Designing a minibinder against Martelella heme oxygenase

Target, heme oxygenase from Martelella: MELLAELRNNTSDLHQRLDRAVSRTPFASPEGYQRFLLMHARVLPQVERWLSAQPLYATLPGDRLRTAALARDLEALALSMPAGACVAGNSSSVAGLAYVLEGSRLGARYLLGQLAKAGAPYPVAFLRYGEGEDHWTSFRAWLAAQPANQSAVATAVTSARALFDAYLEAVCHLEGAQAQ

Starting binder: SSARERFERKYERVVELYRRYRGKLTEEEREVFEQMMDIFEEALSNEDYDDEDFLMYEDFLRYPGEKVEEILRRVR

Here is the predicted structure of the unmutated complex.
Amino acid sequence: MELLAELRNNTSDLHQRLDRAVSRTPFASPEGYQRFLLMHARVLPQVERWLSAQPLYATLPGDRLRTAALARDLEALALSMPAGACVAGNSSSVAGLAYVLEGSRLGARYLLGQLAKAGAPYPVAFLRYGEGEDHWTSFRAWLAAQPANQSAVATAVTSARALFDAYLEAVCHLEGAQAQ
Amino acid sequence: SSARERFERKYERVVELYRRYRGKLTEEEREVFEQMMDIFEEALSNEDYDDEDFLMYEDFLRYPGEKVEEILRRVR
């Protein structure tokens, strides 16, 4: 698990910053949940389109693309899919970008629990996507088979950090829409 | 795994602190503890998780953990 450990160790600072930024508004409030979905909507679709075109990504087992589920949730909230960031490109690492997206699946049951406690009928196709599938465990196995030389690690970390930065920028863009 | 055992001990400690101080907490403060316990319980419910999985979940705990520490400084 050398590549996984390197990715986690070298992105933990950005993950913590993102968690703090997202937590400024209660997650299970209408504003908080809409910001969560819109944050993903500004970033995830372009990255998933890029990943789905990569031969290496096709070797990762399972159906993993959440853009359609996200679009359904936005439609249920009467929100449009926003114009997205362009994060993934020719210099990007499939492993680095996939790490961030697959890691975002962790904690979905916790987040669903927060929404249920609030008692409002939130659309949850995105958070429930792949429920019952073992996406994280199969991703770890796939990642362990990837090159873990110094150059591959550096490229993966750079791509993962760029994706976290894009999420941070998306949250900052959305802050002007706070309720209260 | 050693990360699982460490994670379980942290969970048990949070549960004990909640039981001990719950009566001194506001509803908002109780929600912070309950959110933290939900994260622990989600991770621990996965029998196939190894050390790296629990290290990933520790990142989810940092922010609510900071809030719990602040609360405990007030009530102790």

All structures and binding changes described here are computed predictions, and none has been checked by measurement.

1. How does D53E/L55I compare with the starting binder? Prediction: the modelled interface deteriorates. Like the aspartate before it, binder E53 hydrogen-bonds to target W136 and forms a salt bridge with target R140, while I55 takes the leucine's place against target R8. Binder D59 loses its hydrogen bond to target S12, but the contacts offer little other explanation. The starting binder remains the running best.

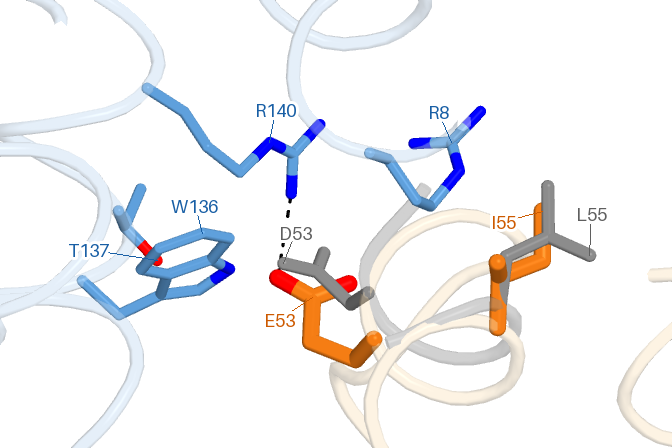
D53E/L55I near target R8, W136 and R140, with old side chains in gray, new ones in orange and target residues in blue. The close-ups each come from a single predicted structure, whose polar contacts are dashed; the discussion ignores those that don't recur across predictions.

2. What does Q35H/M56F do? Prediction: the pair is computed to be strongly unfavorable and is dropped. Binder Q35 originally lies against target Y110 and Q114, and M56 nestles among target R8, Y99, L106 and W136. The candidate cannot be placed reliably, so its contacts are unknown. A rigid phenyl ring may fit poorly where flexible methionine sits, though H35 could also contribute.

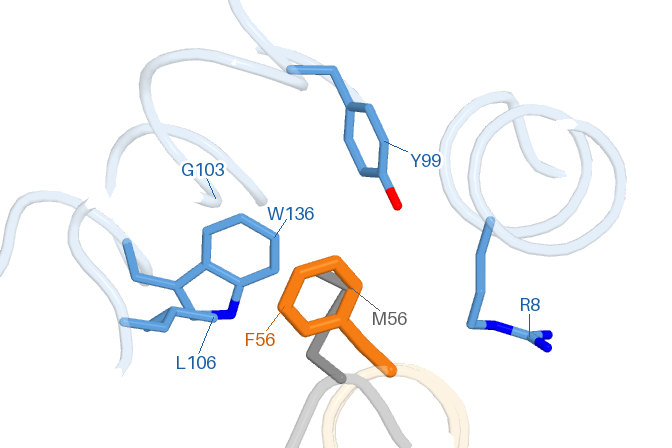
M56F with target R8, Y99, L106 and W136.

3. What follows from Y49H/E52D? Prediction: predicted affinity decreases sharply, and the running best stands. Before mutation, the binder's loop residue Y49 rests on target W136, while E52 touches target L4 and pairs with R8. Again, no dependable binding arrangement emerges. A smaller ring might cover the tryptophan less well, and a shorter acid might struggle to reach the arginine.

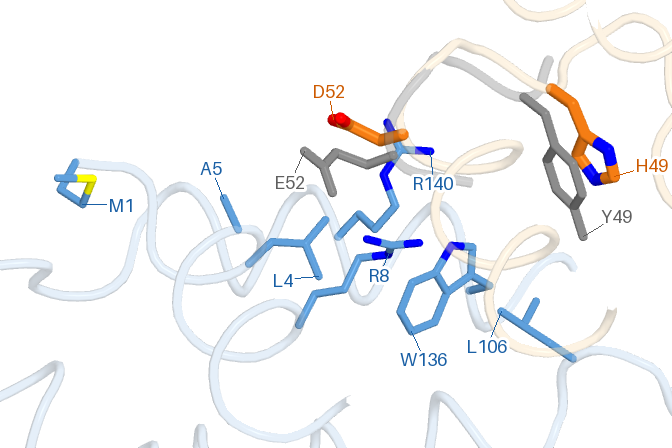
Y49H/E52D with target L4, R8 and W136.

4. How does F60I/Y63L fare? Prediction: the modelled interface improves greatly. On the binder's third helix, F60 contacts target H15 and L106, whereas I60 keeps only L106. Replacing Y63 with leucine trades target S23 for D19 and retains R20. Compact aliphatic side chains may settle against this surface more easily than aromatic rings, although neither mutation is tested alone. This candidate becomes the running best.

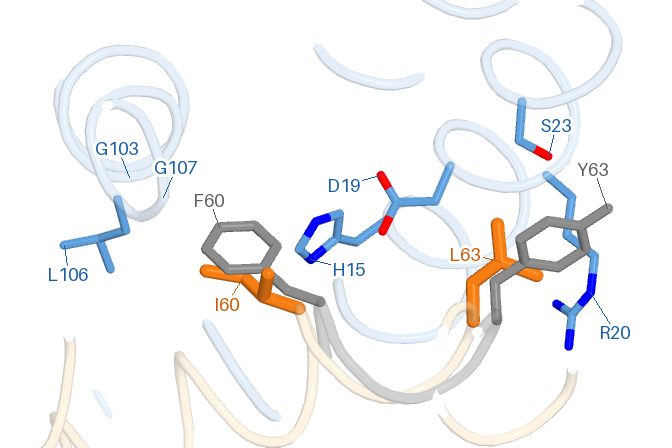
F60I/Y63L with target H15, D19, R20, S23 and L106.

5. What is the effect of M56A/D59N? Prediction: it is predicted to diminish binding substantially and is set aside. Alanine at binder position 56 still touches target W136 but no longer reaches R8, Y99 or L106. Binder N59 lies against target H15, without the hydrogen bond that D59 makes to target S12. Lost nonpolar packing is a plausible cause, and the missing hydrogen bond may add to it.

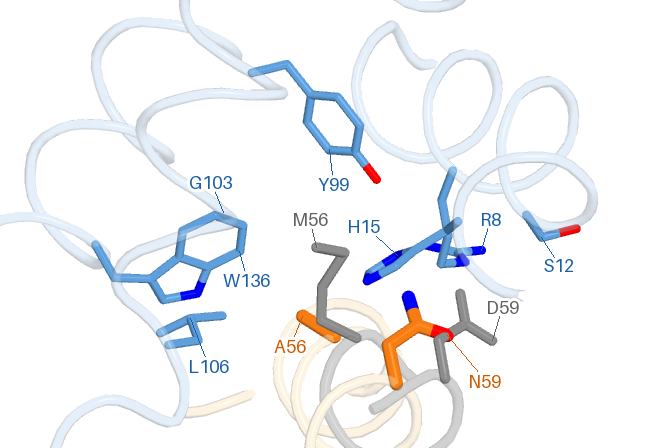
M56A/D59N with target R8, S12, H15, Y99, L106 and W136.

6. Where does I39K/K67R lead? Prediction: the combination is computed to be highly unfavorable, so neither mutation is kept. On the binder's second helix, K39 contacts target Y110 just as isoleucine does. Binder K67 only grazes target S23, and R67 finds no lasting partner. These small differences do not explain the result, though a positive charge at 39 may be unwelcome so near target R109.

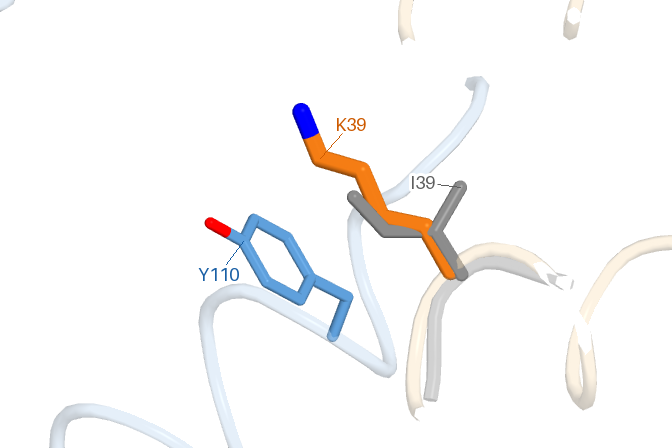
I39K beside target Y110.

7. What happens with M56Q/E66F? Prediction: the modelled interface deteriorates markedly, and the running best is unchanged. Binder Q56 retains only target W136, suggesting that a polar amide cannot replace methionine's nonpolar tip. Binder F66 leans against target D19, giving up the salt bridge between E66 and target R20. Farther away, binder E42 loses its backbone hydrogen bonds to target G107 and R109, so the damage may have several sources.

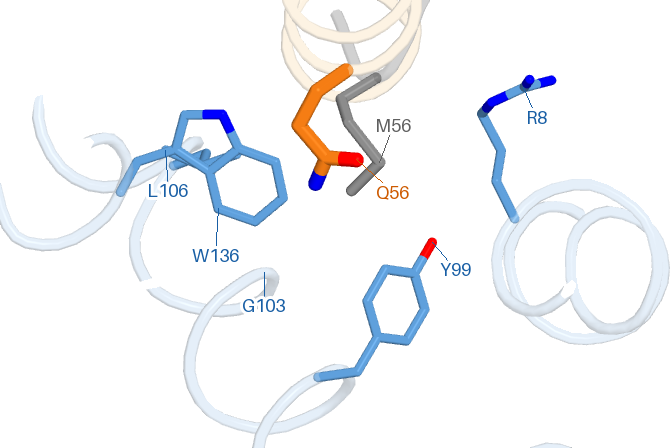
M56Q with target R8, Y99, L106 and W136.

8. How does the binder respond to I39A/E42A? Prediction: predicted affinity decreases, and the candidate is discarded. Binder A39 only brushes target Y110, which isoleucine packs against. Binder A42 still touches target R109, but its methyl group cannot reproduce glutamate's hydrogen bonds to the backbone of target G107, R109 and Y110. New contacts elsewhere, including binder E31 with target K117, apparently do not compensate.

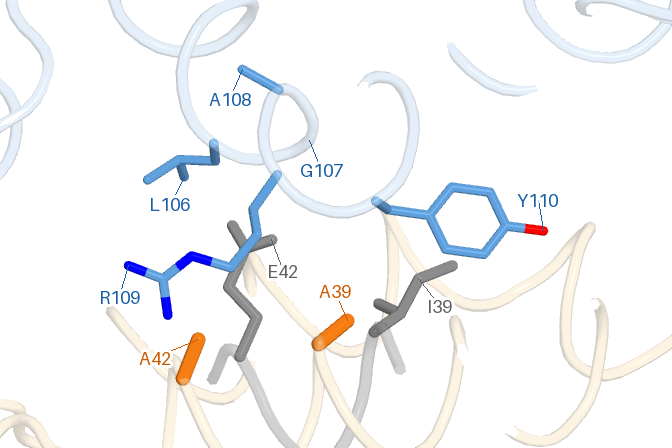
I39A/E42A with target G107, R109 and Y110.

9. What does D48E/Y49T do in the binder's loop? Prediction: it is computed to be unfavorable and is not retained. Binder D48 has no stable partner, whereas E48 touches target T137 and hydrogen-bonds through its backbone to target R140. Binder N46 also gains a hydrogen bond to target D134. However, T49 loses the tyrosine's contact with target W136, and that aromatic packing may be worth more than the gains.

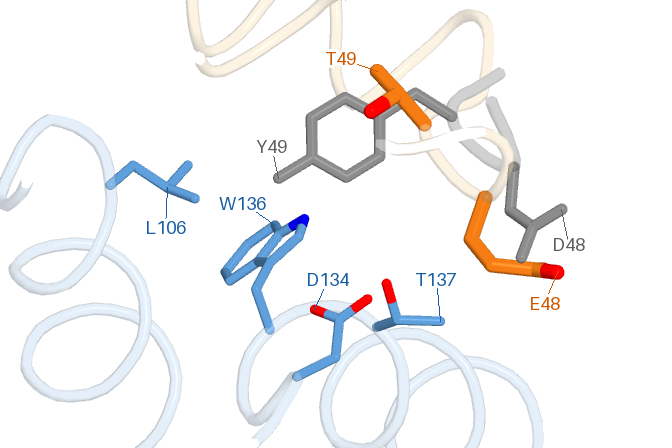
D48E/Y49T with target D134, W136 and T137.

10. And what of D48K/D50E in the same loop? Prediction: the pair is predicted to boost binding. Binder K48 gains contact with target T137 and a backbone hydrogen bond to R140, while E50 keeps the salt bridge to target R140 and also packs alongside it. Binder N46 again bonds to target D134. Candidate 9 shows much the same gains, so keeping Y49 may be the difference, though the charge at 48 or the longer acid at 50 could matter too. Both mutations join the running best.

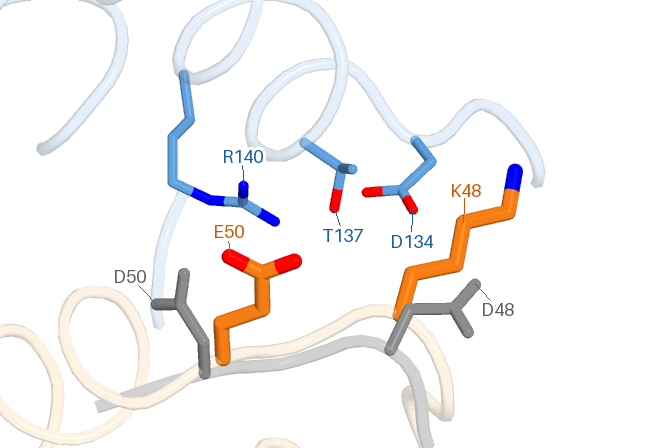
D48K/D50E with target D134, T137 and R140.

11. How does E42D/L55M compare? Prediction: predicted affinity is essentially unchanged, and the running best stays. The shorter binder D42 only skims target G107, R109 and Y110, losing glutamate's hydrogen bonds to the target backbone. Binder M55 meets target R8 as leucine does, and binder E34 loses a salt bridge to target K117. Those polar links appear dispensable here, unless M55 offsets their loss.

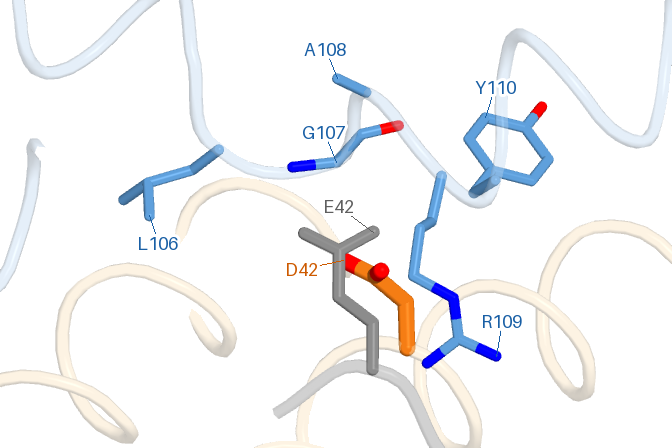
E42D with target G107, R109 and Y110.

12. What comes of D53M/M56K? Prediction: the pair is predicted to diminish binding severely and is rejected. No trustworthy placement is found, so only the former contacts can guide interpretation. Methionine cannot reproduce binder D53's salt bridge to target R140 and is a poor replacement for its hydrogen bond to W136. Lysine at 56 would bring a positive charge among target Y99, L106 and W136, close to R8. Either could be costly.

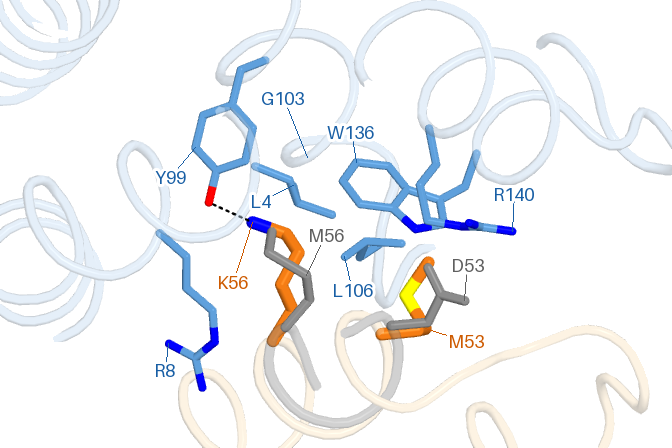
D53M/M56K with target R8, Y99, L106, W136 and R140.

13. What is the result of E42R/Y57G? Prediction: predicted affinity decreases steeply, leaving the running best in place. Binder R42 lacks glutamate's hydrogen bonds to the target backbone and puts a positive charge beside target R109, which also loses its hydrogen bond to binder S45. Binder G57 gives up the tyrosine's contact with target L106, and glycine tends to destabilize helices. Repulsion, lost packing and a looser helix may all contribute.

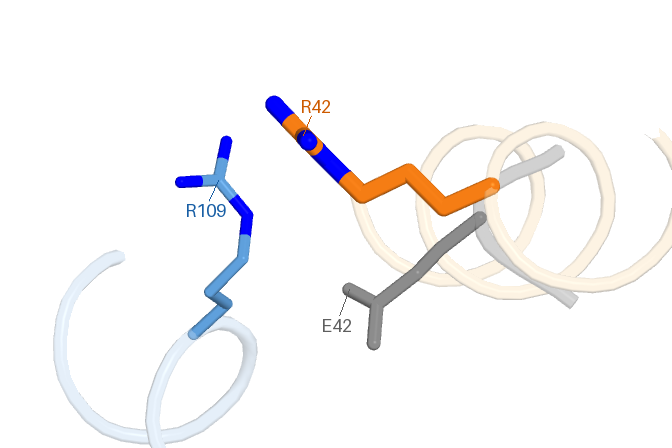
E42R beside target R109, with the old binder superimposed on the new pose.

14. What does Q35N/I39V bring? Prediction: the modelled interface improves. Binder Q35 contacts only target Y110 in the running best, while N35 also reaches G113 and K117, hydrogen-bonding to the lysine. Binder V39 keeps target Y110 and adds R109. Nearby, binder E42 exchanges its contact with target G107 for a salt bridge to R109, and binder E31 and E34 lie against target K117, though without E34's earlier salt bridge. The shorter side chains may let this helix sit closer. Both are carried forward.

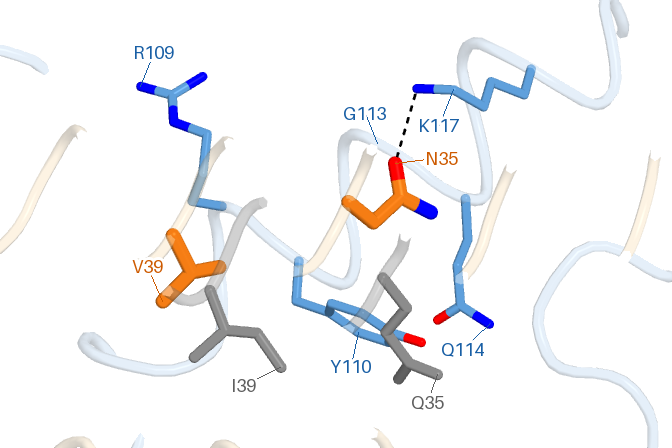
Q35N/I39V with target R109, Y110, G113 and K117.

15. How does S1M/E31G fare? Prediction: the change is computed to be roughly neutral and is not adopted. Binder position 1 has no persistent target contact as either residue, and G31 keeps only a trace of glutamate's contact with target K117. That lysine regains its salt bridge with binder E34 but loses its hydrogen bond to binder N35, so the effects may cancel.

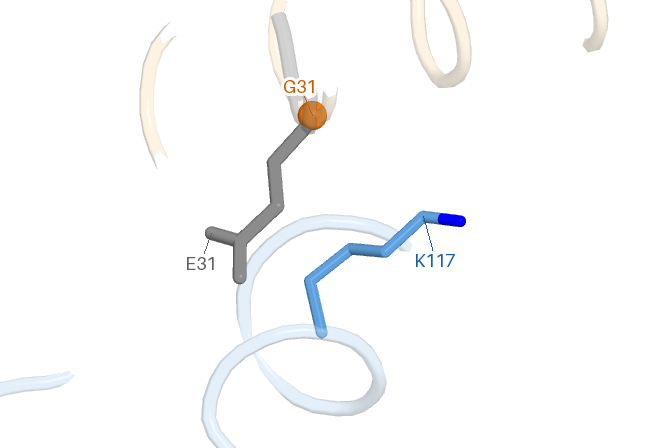
E31G beside target K117.

The best design overall is candidate 14, which carries Q35N/I39V/D48K/D50E/F60I/Y63L. Its modelled interface is confidently placed, and it is predicted to bind far better than the starting binder.

Final binder: SSARERFERKYERVVELYRRYRGKLTEEEREVFENMMDVFEEALSNEKYEDEDFLMYEDILRLPGEKVEEILRRVR

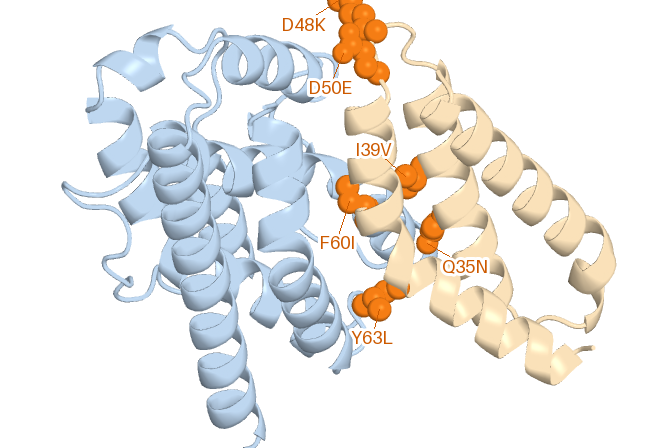
The final complex, with the target in pale blue, the binder in pale orange and side chains that differ from the start as orange spheres.

What does this target want from a binder? Because every candidate changes two positions, preferences for single residues are inferences. The predictions favor a nonpolar center, with methionine at binder position 56 among target R8, Y99, L106 and W136, and tyrosines at 49 and 57 against target W136 and L106. They favor compact aliphatic residues at binder 60 and 63. On the second helix, they favor valine at 39 against target R109 and Y110, together with asparagine at 35 reaching target K117.

Around this center, the predictions favor acids facing the target's arginines: binder 42 with R109, 52 with R8, 50 and 53 with R140, and 66 with R20. Lysine at binder 48 and glutamate at 50 do well together when Y49 is kept. The predictions argue against replacing binder M56 with alanine, phenylalanine, glutamine or lysine, shrinking Y49 or Y57, removing the acids at 53 and 66, and placing positive charge at 39 or 42.